Biochemist: Which surface does this minibinder cover on its target, a bacterial Lin1244/Lin1753-like N-terminal domain-containing protein?

Target: MKNPLVSHRIRSISGSFAFIEHRFLRHGFWANLGHHELLLYFFLILVADRQGLSFYSYDKICSLLAISVDEYILARDSLIKKDLLAFDGTFFQILSLPPEPVRLSQLLQNKEDMEREDPATIHQLIHGETT

Starting binder: QSDYASDEDNIAFLAAEDRIYDAKDNGASDEELQRMIDETYEEFKDKAKPFLKKLEIAKAYIFNN

Predicted complex (target, then binder):
């Protein structure tokens, strides 16, 4: 069978569009995100301009996505930590995909993590003290 | 003048901004691009402050690329 299931309904772009790269699936970005992270991420892609920018208040986002404020904050902060999103208090920016997904275990396992047994380094990480 | 916009205004602005980017991609003159930018500015200047910032960013991209 060489035809689509509904051949007169093949999608075409007739106006502006948002996009998601196939690399988002193939390189494990999709699998690295929970349901609320995916929901927020795809919403922000859909409403972003060509620079990746959008602005929405937290209460509007929570209403549109039917999620709690806590779920929103956790998803937003996770997307930022995973290098997929920036937020400055007003603007969101959907970022270009990094070469590989940022995973929590990889952050903890970065080669500087092998220096964790150095008490001075661990003290810095826990307390954030640097002069 | 608000820090946030209605859904209708957000959708309308996104469409207007995309028309400007599409015109750039299709080889519109700098004069036509500036006219489109000015027209969008006039339409949205009183709707929400962040629209003006987005338009400035688009303008900088369009005329520097």
């Amino acid at each position: 069978m060489k035809n689509p299931l509904v051949s007169h309904r093949i999608r075409s772009i007739s106006g502006s569009f948002a996009f998601i790269e196939h690399r988002f699936l193939r390189h494990g970005f999709w699998a690295n995100l929970g349901h609320h992270e995916l929901l927020l991420y795809f919403f922000l892609i859909l409403v972003a301009d060509r620079q990746g920018l959008s602005f929405y208040s937290y209460d509007k986002i929570c209403s549109l996505l039917a999620i709690s404020v806590d779920e929103y904050i956790l998803a937003r902060d996770s997307l930022i930590k995973k290098d997929l999103l920036a937020f400055d208090g007003t603007f969101f920016q959907i970022l270009s995909l990094p070469p590989e997904p940022v995973r929590l275990s990889q952050l903890l396992q970065n080669k500087e993590d092998m220096e964790r047994e150095d008490p001075a380094t661990i003290h810095q990480l826990i307390h954030g003290e640097t002069t | 003048q608000s820090d946030y916009a209605s859904d209708e205004d957000n959708i309308a602005f996104l469409a207007a901004e995309d028309r400007i980017y599409d015109a750039k991609d299709n080889g519109a003159s700098d004069e036509e691009l500036q006219r489109m930018i000015d027209e969008t500015y006039e339409e949205f200047k009183d709707k929400a402050k962040p629209f003006l910032k987005k338009l400035e960013i688009a303008k900088a991209y369009i005329f520097n690329n």

Structural biologist: A mostly loop-built patch, with hydrophobic Val47, Leu53, Phe55, Tyr56 and Phe91 alongside charged Asp49, Arg50 and Lys60. The binder meets it with its first and third helices and nearby loops. All structures and outcomes here are computed, with effects drawn from comparing predicted interfaces, so nothing is measured.

Biochemist: In the first round, do binder swaps Leu14 to Tyr and Lys54 to Phe improve affinity?

Structural biologist: No, predicted affinity is far poorer. Leu14 lies against the target's Val47 and Asp49, while Lys54 runs along its Leu53, Phe55 and Phe91 and pairs with Asp49. The variant has no reliable placement. Either ring might crowd the interface.

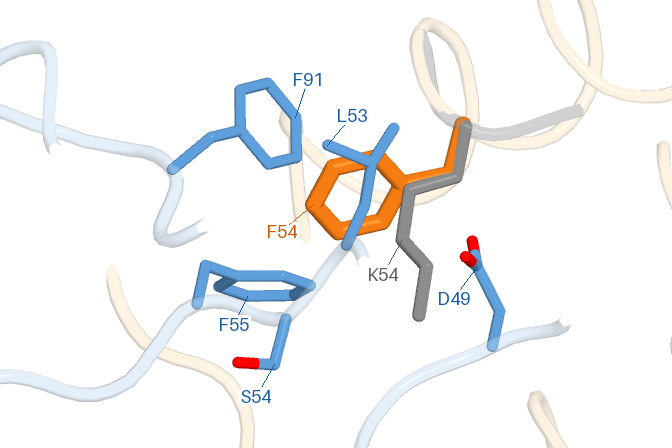
Lys54 to Phe, overlaid on the parent's pose near target Asp49, Leu53, Phe55 and Phe91, with the old side chain gray, the new orange and target residues blue. Here and below, any dashes link polar atoms that lie close in one sampled model; some don't hold up in repeat predictions, and the text doesn't count them.

Biochemist: Would Asp7 to Asn with Lys54 to Tyr change binding?

Structural biologist: Yes, it is predicted to be much weaker, with no dependable pose. The swaps remove charges that pair with the target's Lys60 and Asp49, respectively, but their effects can't be separated.

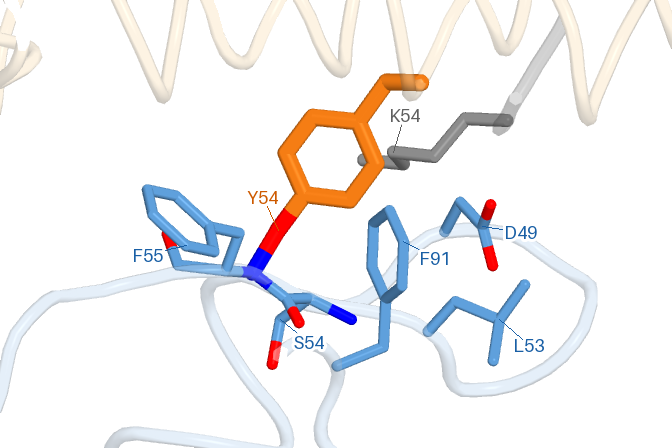
Lys54 to Tyr, with target Asp49, Leu53, Phe55 and Phe91.

Biochemist: Is binding preserved with Glu17 to Leu and Tyr61 to Arg?

Structural biologist: No, predicted binding falls sharply. Glu17 sits near the target's like-charged Asp49, and Tyr61 only grazes its Gln51. Removing that repulsion sounds helpful, but the model can't place this variant confidently, so the cause is unclear.

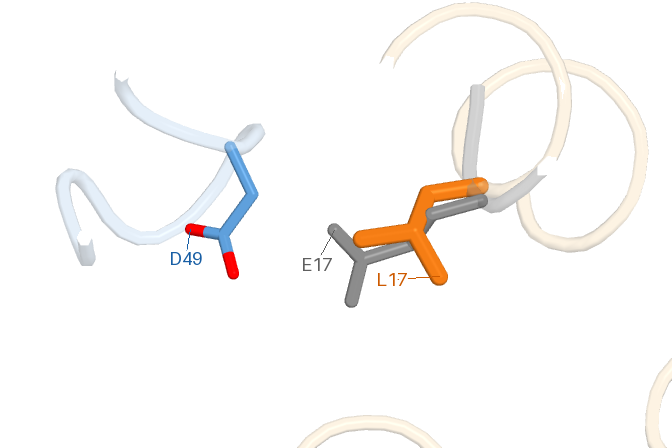
Glu17 to Leu, beside target Asp49.

Biochemist: Do Glu17 to Gln and Ala48 to Met give better affinity?

Structural biologist: No, computed affinity is far poorer, and the pose is uncertain. Gln keeps Glu's shape without its charge. Met needs more room than Ala48, a loop residue resting on the target's Phe55, so crowding is possible.

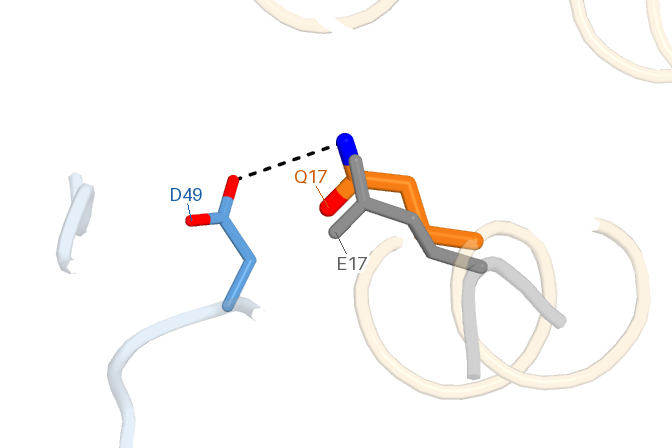
Glu17 to Gln, beside target Asp49.

Biochemist: Would Asp3 to Ala with Glu17 to Arg make a difference?

Structural biologist: Yes, much weaker predicted binding. Asp3 just brushes the target's Phe55. Arg17 could in principle pair with its Asp49, but no trustworthy pose emerges. Each Glu17 swap so far has a companion, so none shows that Glu itself is needed.

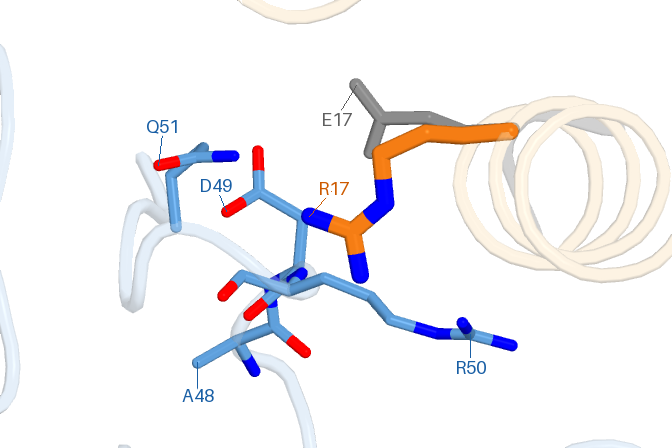
Glu17 to Arg, overlaid on the parent's pose near target Asp49, Arg50 and Gln51.

Biochemist: Does binding survive Asp22 to Glu and Ile57 to Val?

Structural biologist: Yes, it is essentially preserved in the prediction. Glu22 makes only marginal contact with the target's Arg50, where Asp22 forms a salt bridge, and the smaller Val57 still reaches its Gln51 and Leu53. That bridge seems dispensable. With no gain, the starting design remains the parent sequence.

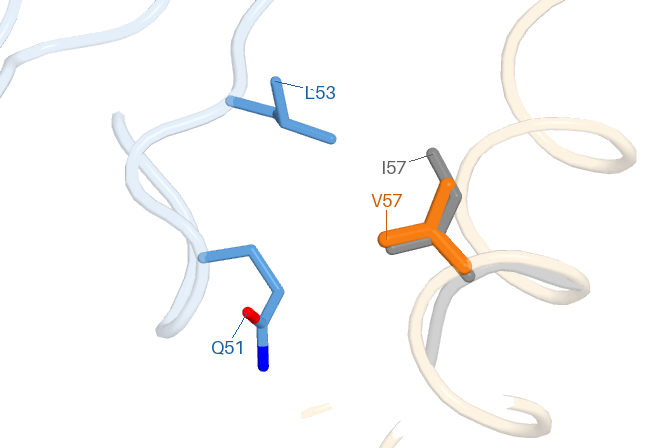
Ile57 to Val, with target Gln51 and Leu53.

Biochemist: Do Asp18 to His and Leu52 to Ile raise affinity?

Structural biologist: Yes, predicted affinity is better, and both enter the parent sequence. His18 keeps Asp's contact with the target's Ser16 but loses the salt bridge to Arg50, as does binder Asp22. Hydrogen bonds appear from binder Asn10 to target Tyr56 and from binder Glu17 to Arg50's backbone. Position 52 has no steady target contact either way. A subtle reseating may explain the gain, though neither swap can claim it alone.

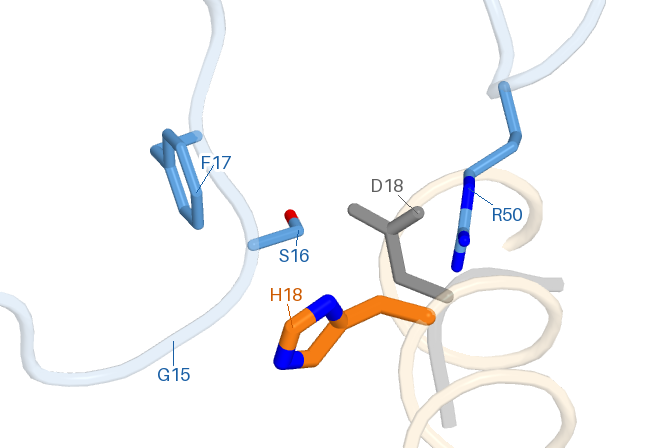
Asp18 to His, with target Ser16 and Arg50.

Biochemist: Would Asn10 to Gly with Asp25 to Ser alter binding?

Structural biologist: Yes, it is expected to weaken greatly, and the placement becomes unreliable. Gly removes the side chain that touches and hydrogen-bonds to the target's Tyr56, and it tends to loosen helices. Asp25 only skims the target's Arg50 in this parent, but could still contribute.

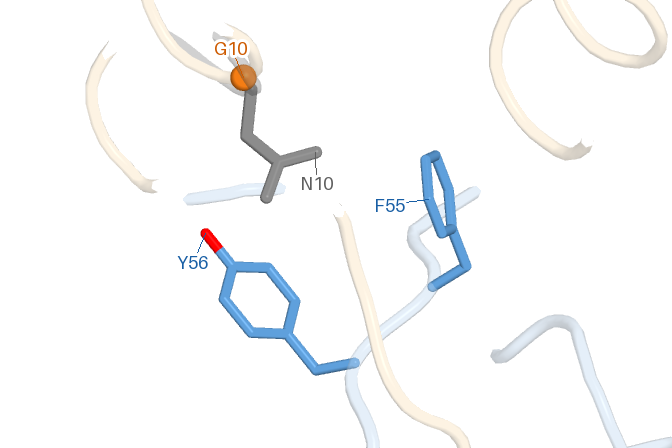
Asn10 to Gly, overlaid on the parent's pose near target Phe55 and Tyr56.

Biochemist: Is binding preserved with Lys54 to Met?

Structural biologist: Preserved and improved, the model predicts, so Met54 joins the parent sequence. In the outgoing parent, Lys54 touches the target's Asp49, Phe55 and Phe91. Met keeps those contacts and adds Leu53, though the Asp49 salt bridge and both recently gained hydrogen bonds disappear. I infer that this largely hydrophobic spot prefers a long, flexible side chain without a charge.

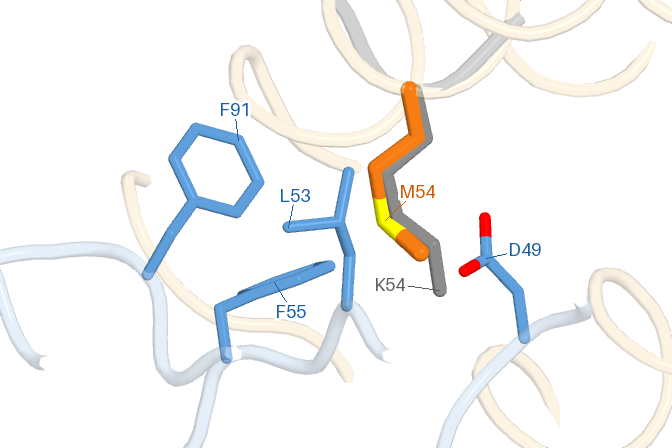
Lys54 to Met, with target Asp49, Leu53, Phe55 and Phe91.

Biochemist: Does Ala48 to Leu give better affinity?

Structural biologist: No, far poorer by prediction. Leu still meets the target's Phe55, and binder Pro50 and Tyr61 gain contacts with target Thr90 and Gln51, so the contacts don't explain the drop. Perhaps the loop has little room, which would also fit the earlier Met48 variant.

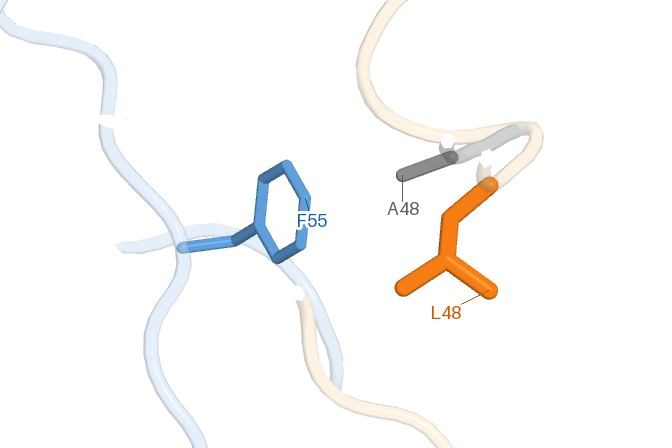
Ala48 to Leu, against target Phe55.

Biochemist: Would Tyr4 to Pro with Asn10 to Pro affect binding?

Structural biologist: Yes, modelled binding is much weaker. Tyr4 spans the target's Phe55, Tyr56 and Ser57, whereas Pro4 reaches only Phe55, and binder Ala5 loses hold of that ring. Pro10 still touches Tyr56, but proline lacks the backbone NH a helix uses for hydrogen bonding. Either swap could be costly.

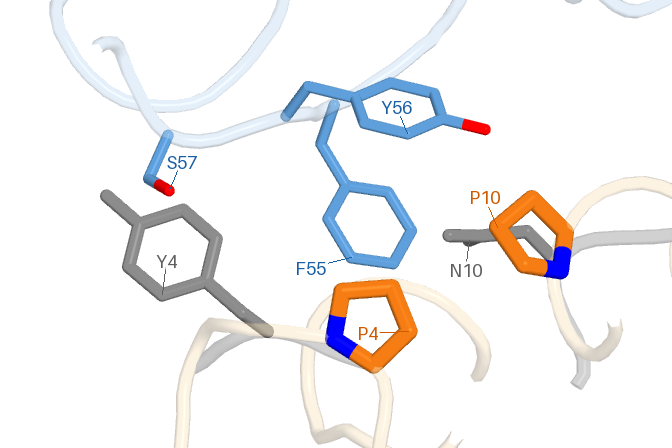
Tyr4 to Pro and Asn10 to Pro, with target Phe55, Tyr56 and Ser57.

Biochemist: Is binding preserved with Tyr4 to Leu alone?

Structural biologist: No, predicted binding is reduced. Leu keeps none of Tyr's contacts steadily, and added packing of binder Asp7 and Tyr61 against target Lys60 and Gln51 doesn't compensate. This loop position seems to need the reach and flat face of a ring.

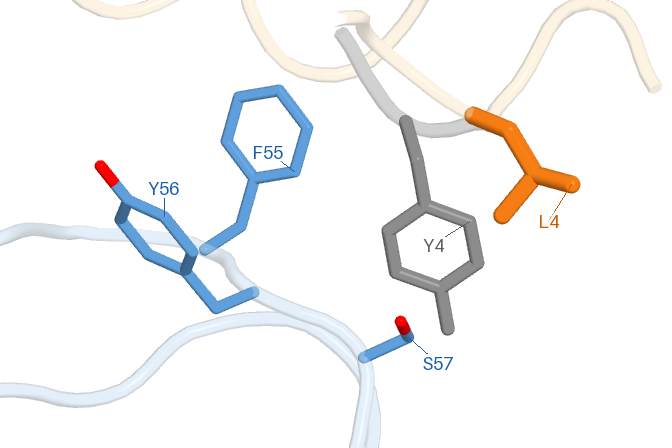
Tyr4 to Leu, with target Phe55, Tyr56 and Ser57.

Biochemist: Does Met54 to Thr improve affinity?

Structural biologist: No, computed affinity is far poorer, with no credible pose. Short, polar and branched near the backbone, Thr probably can't span the target's Leu53, Phe55 and Phe91 as Met does. It also suits a helix less well.

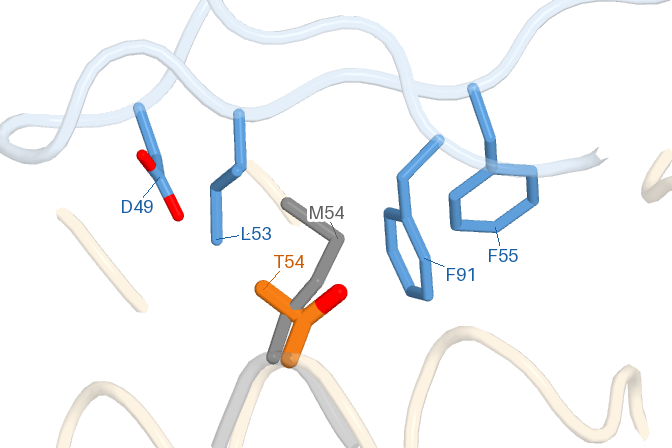
Met54 to Thr, with target Asp49, Leu53, Phe55 and Phe91.

Biochemist: Would Leu14 to Trp change binding?

Structural biologist: Yes, it is predicted to be much weaker. Trp keeps the target's Val47, trades Asp49 for Ser16, and hydrogen-bonds to the backbone of target Ala48. Binder Asp7 and Tyr61 gain packing, but Tyr4 loses target Tyr56. The bulky ring may shift the first helix, consistent with the earlier Tyr14 variant.

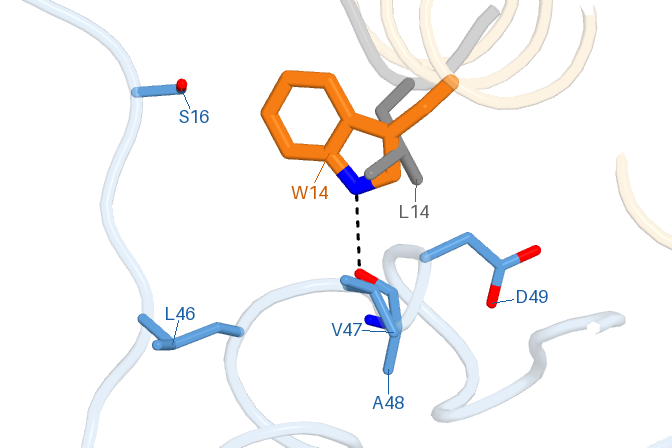
Leu14 to Trp, with target Ser16, Val47, Ala48 and Asp49.

Biochemist: Does binding hold up with Pro50 to Lys?

Structural biologist: No, predicted binding drops steeply, and the model finds no convincing arrangement. Pro50, at the start of the third helix, nestles against the target's Phe55 and Phe91. Lys probably sacrifices both that compact nonpolar fit and the backbone's rigidity.

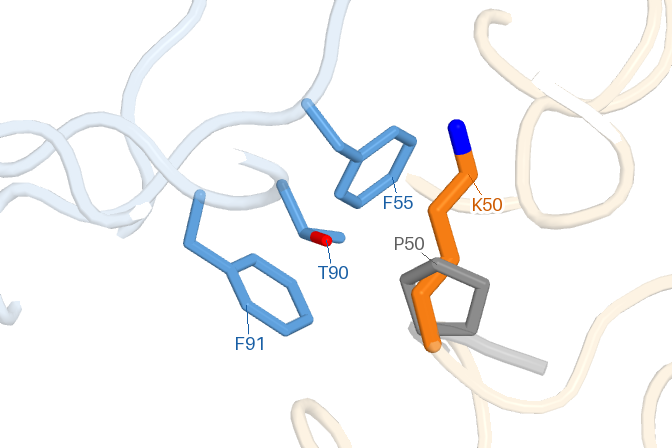
Pro50 to Lys, with target Phe55, Thr90 and Phe91.

Biochemist: Does Met54 to Trp give better affinity?

Structural biologist: No, predicted affinity is poorer. Trp retains Met's contacts, adds the target's Ser54 and hydrogen-bonds to its Asp49. Binder Pro50 and Tyr61 gain contacts too, yet Tyr4 loses target Tyr56. The ring may fit only by displacing the binder, which would agree with the Phe54 and Tyr54 variants, though those carry second swaps.

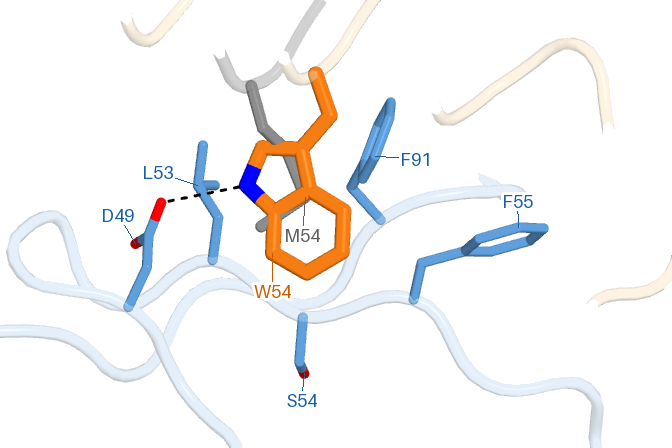
Met54 to Trp, with target Asp49, Leu53, Ser54, Phe55 and Phe91.

Biochemist: Which design comes out best overall?

Structural biologist: The one carrying Asp18 to His, Leu52 to Ile and Lys54 to Met. Its interface is confidently modelled, and its predicted binding is far better than the starting design's.

Final binder: QSDYASDEDNIAFLAAEHRIYDAKDNGASDEELQRMIDETYEEFKDKAKPFIKMLEIAKAYIFNN

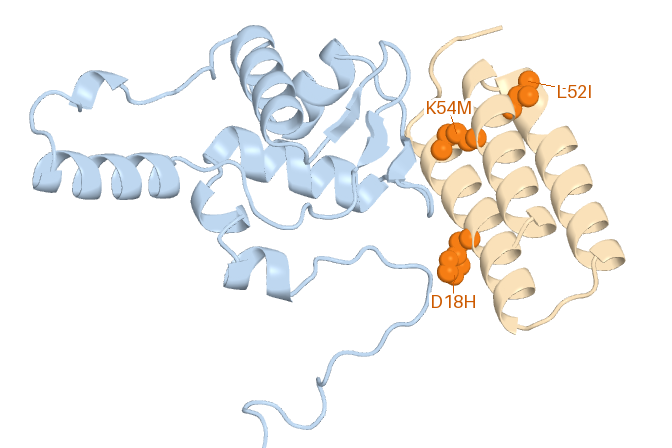
The final complex, with the target pale blue, the binder pale orange and the side chains changed from the start as orange spheres.

Biochemist: So what does this target want from a binder?

Structural biologist: The predictions favor close nonpolar cover of its Leu53, Phe55 and Phe91. That means flexible Met at binder position 54, compact Pro at 50 and small Ala at 48, supported by Phe51, Lys53 and Ile57. They also favor aromatic Tyr4 across the target's Phe55, Tyr56 and Ser57, and medium-sized Leu14 against its Val47.

Around that core, the best design keeps Asn10 on target Tyr56, a hydrogen bond from Tyr21 to target Gln51, and salt bridges from Asp7 and Asp25 to target Lys60 and Arg50, although none is tested alone. His18 and Ile52 are supported only as a pair.

The predictions argue against large rings at binder positions 14 and 54, a short polar residue at 54, extra bulk at 48, Lys at 50 and losing the ring at 4. Added contacts are a poor guide here, and both predicted improvements give up salt bridges, so fit appears to matter more than pairing every charge.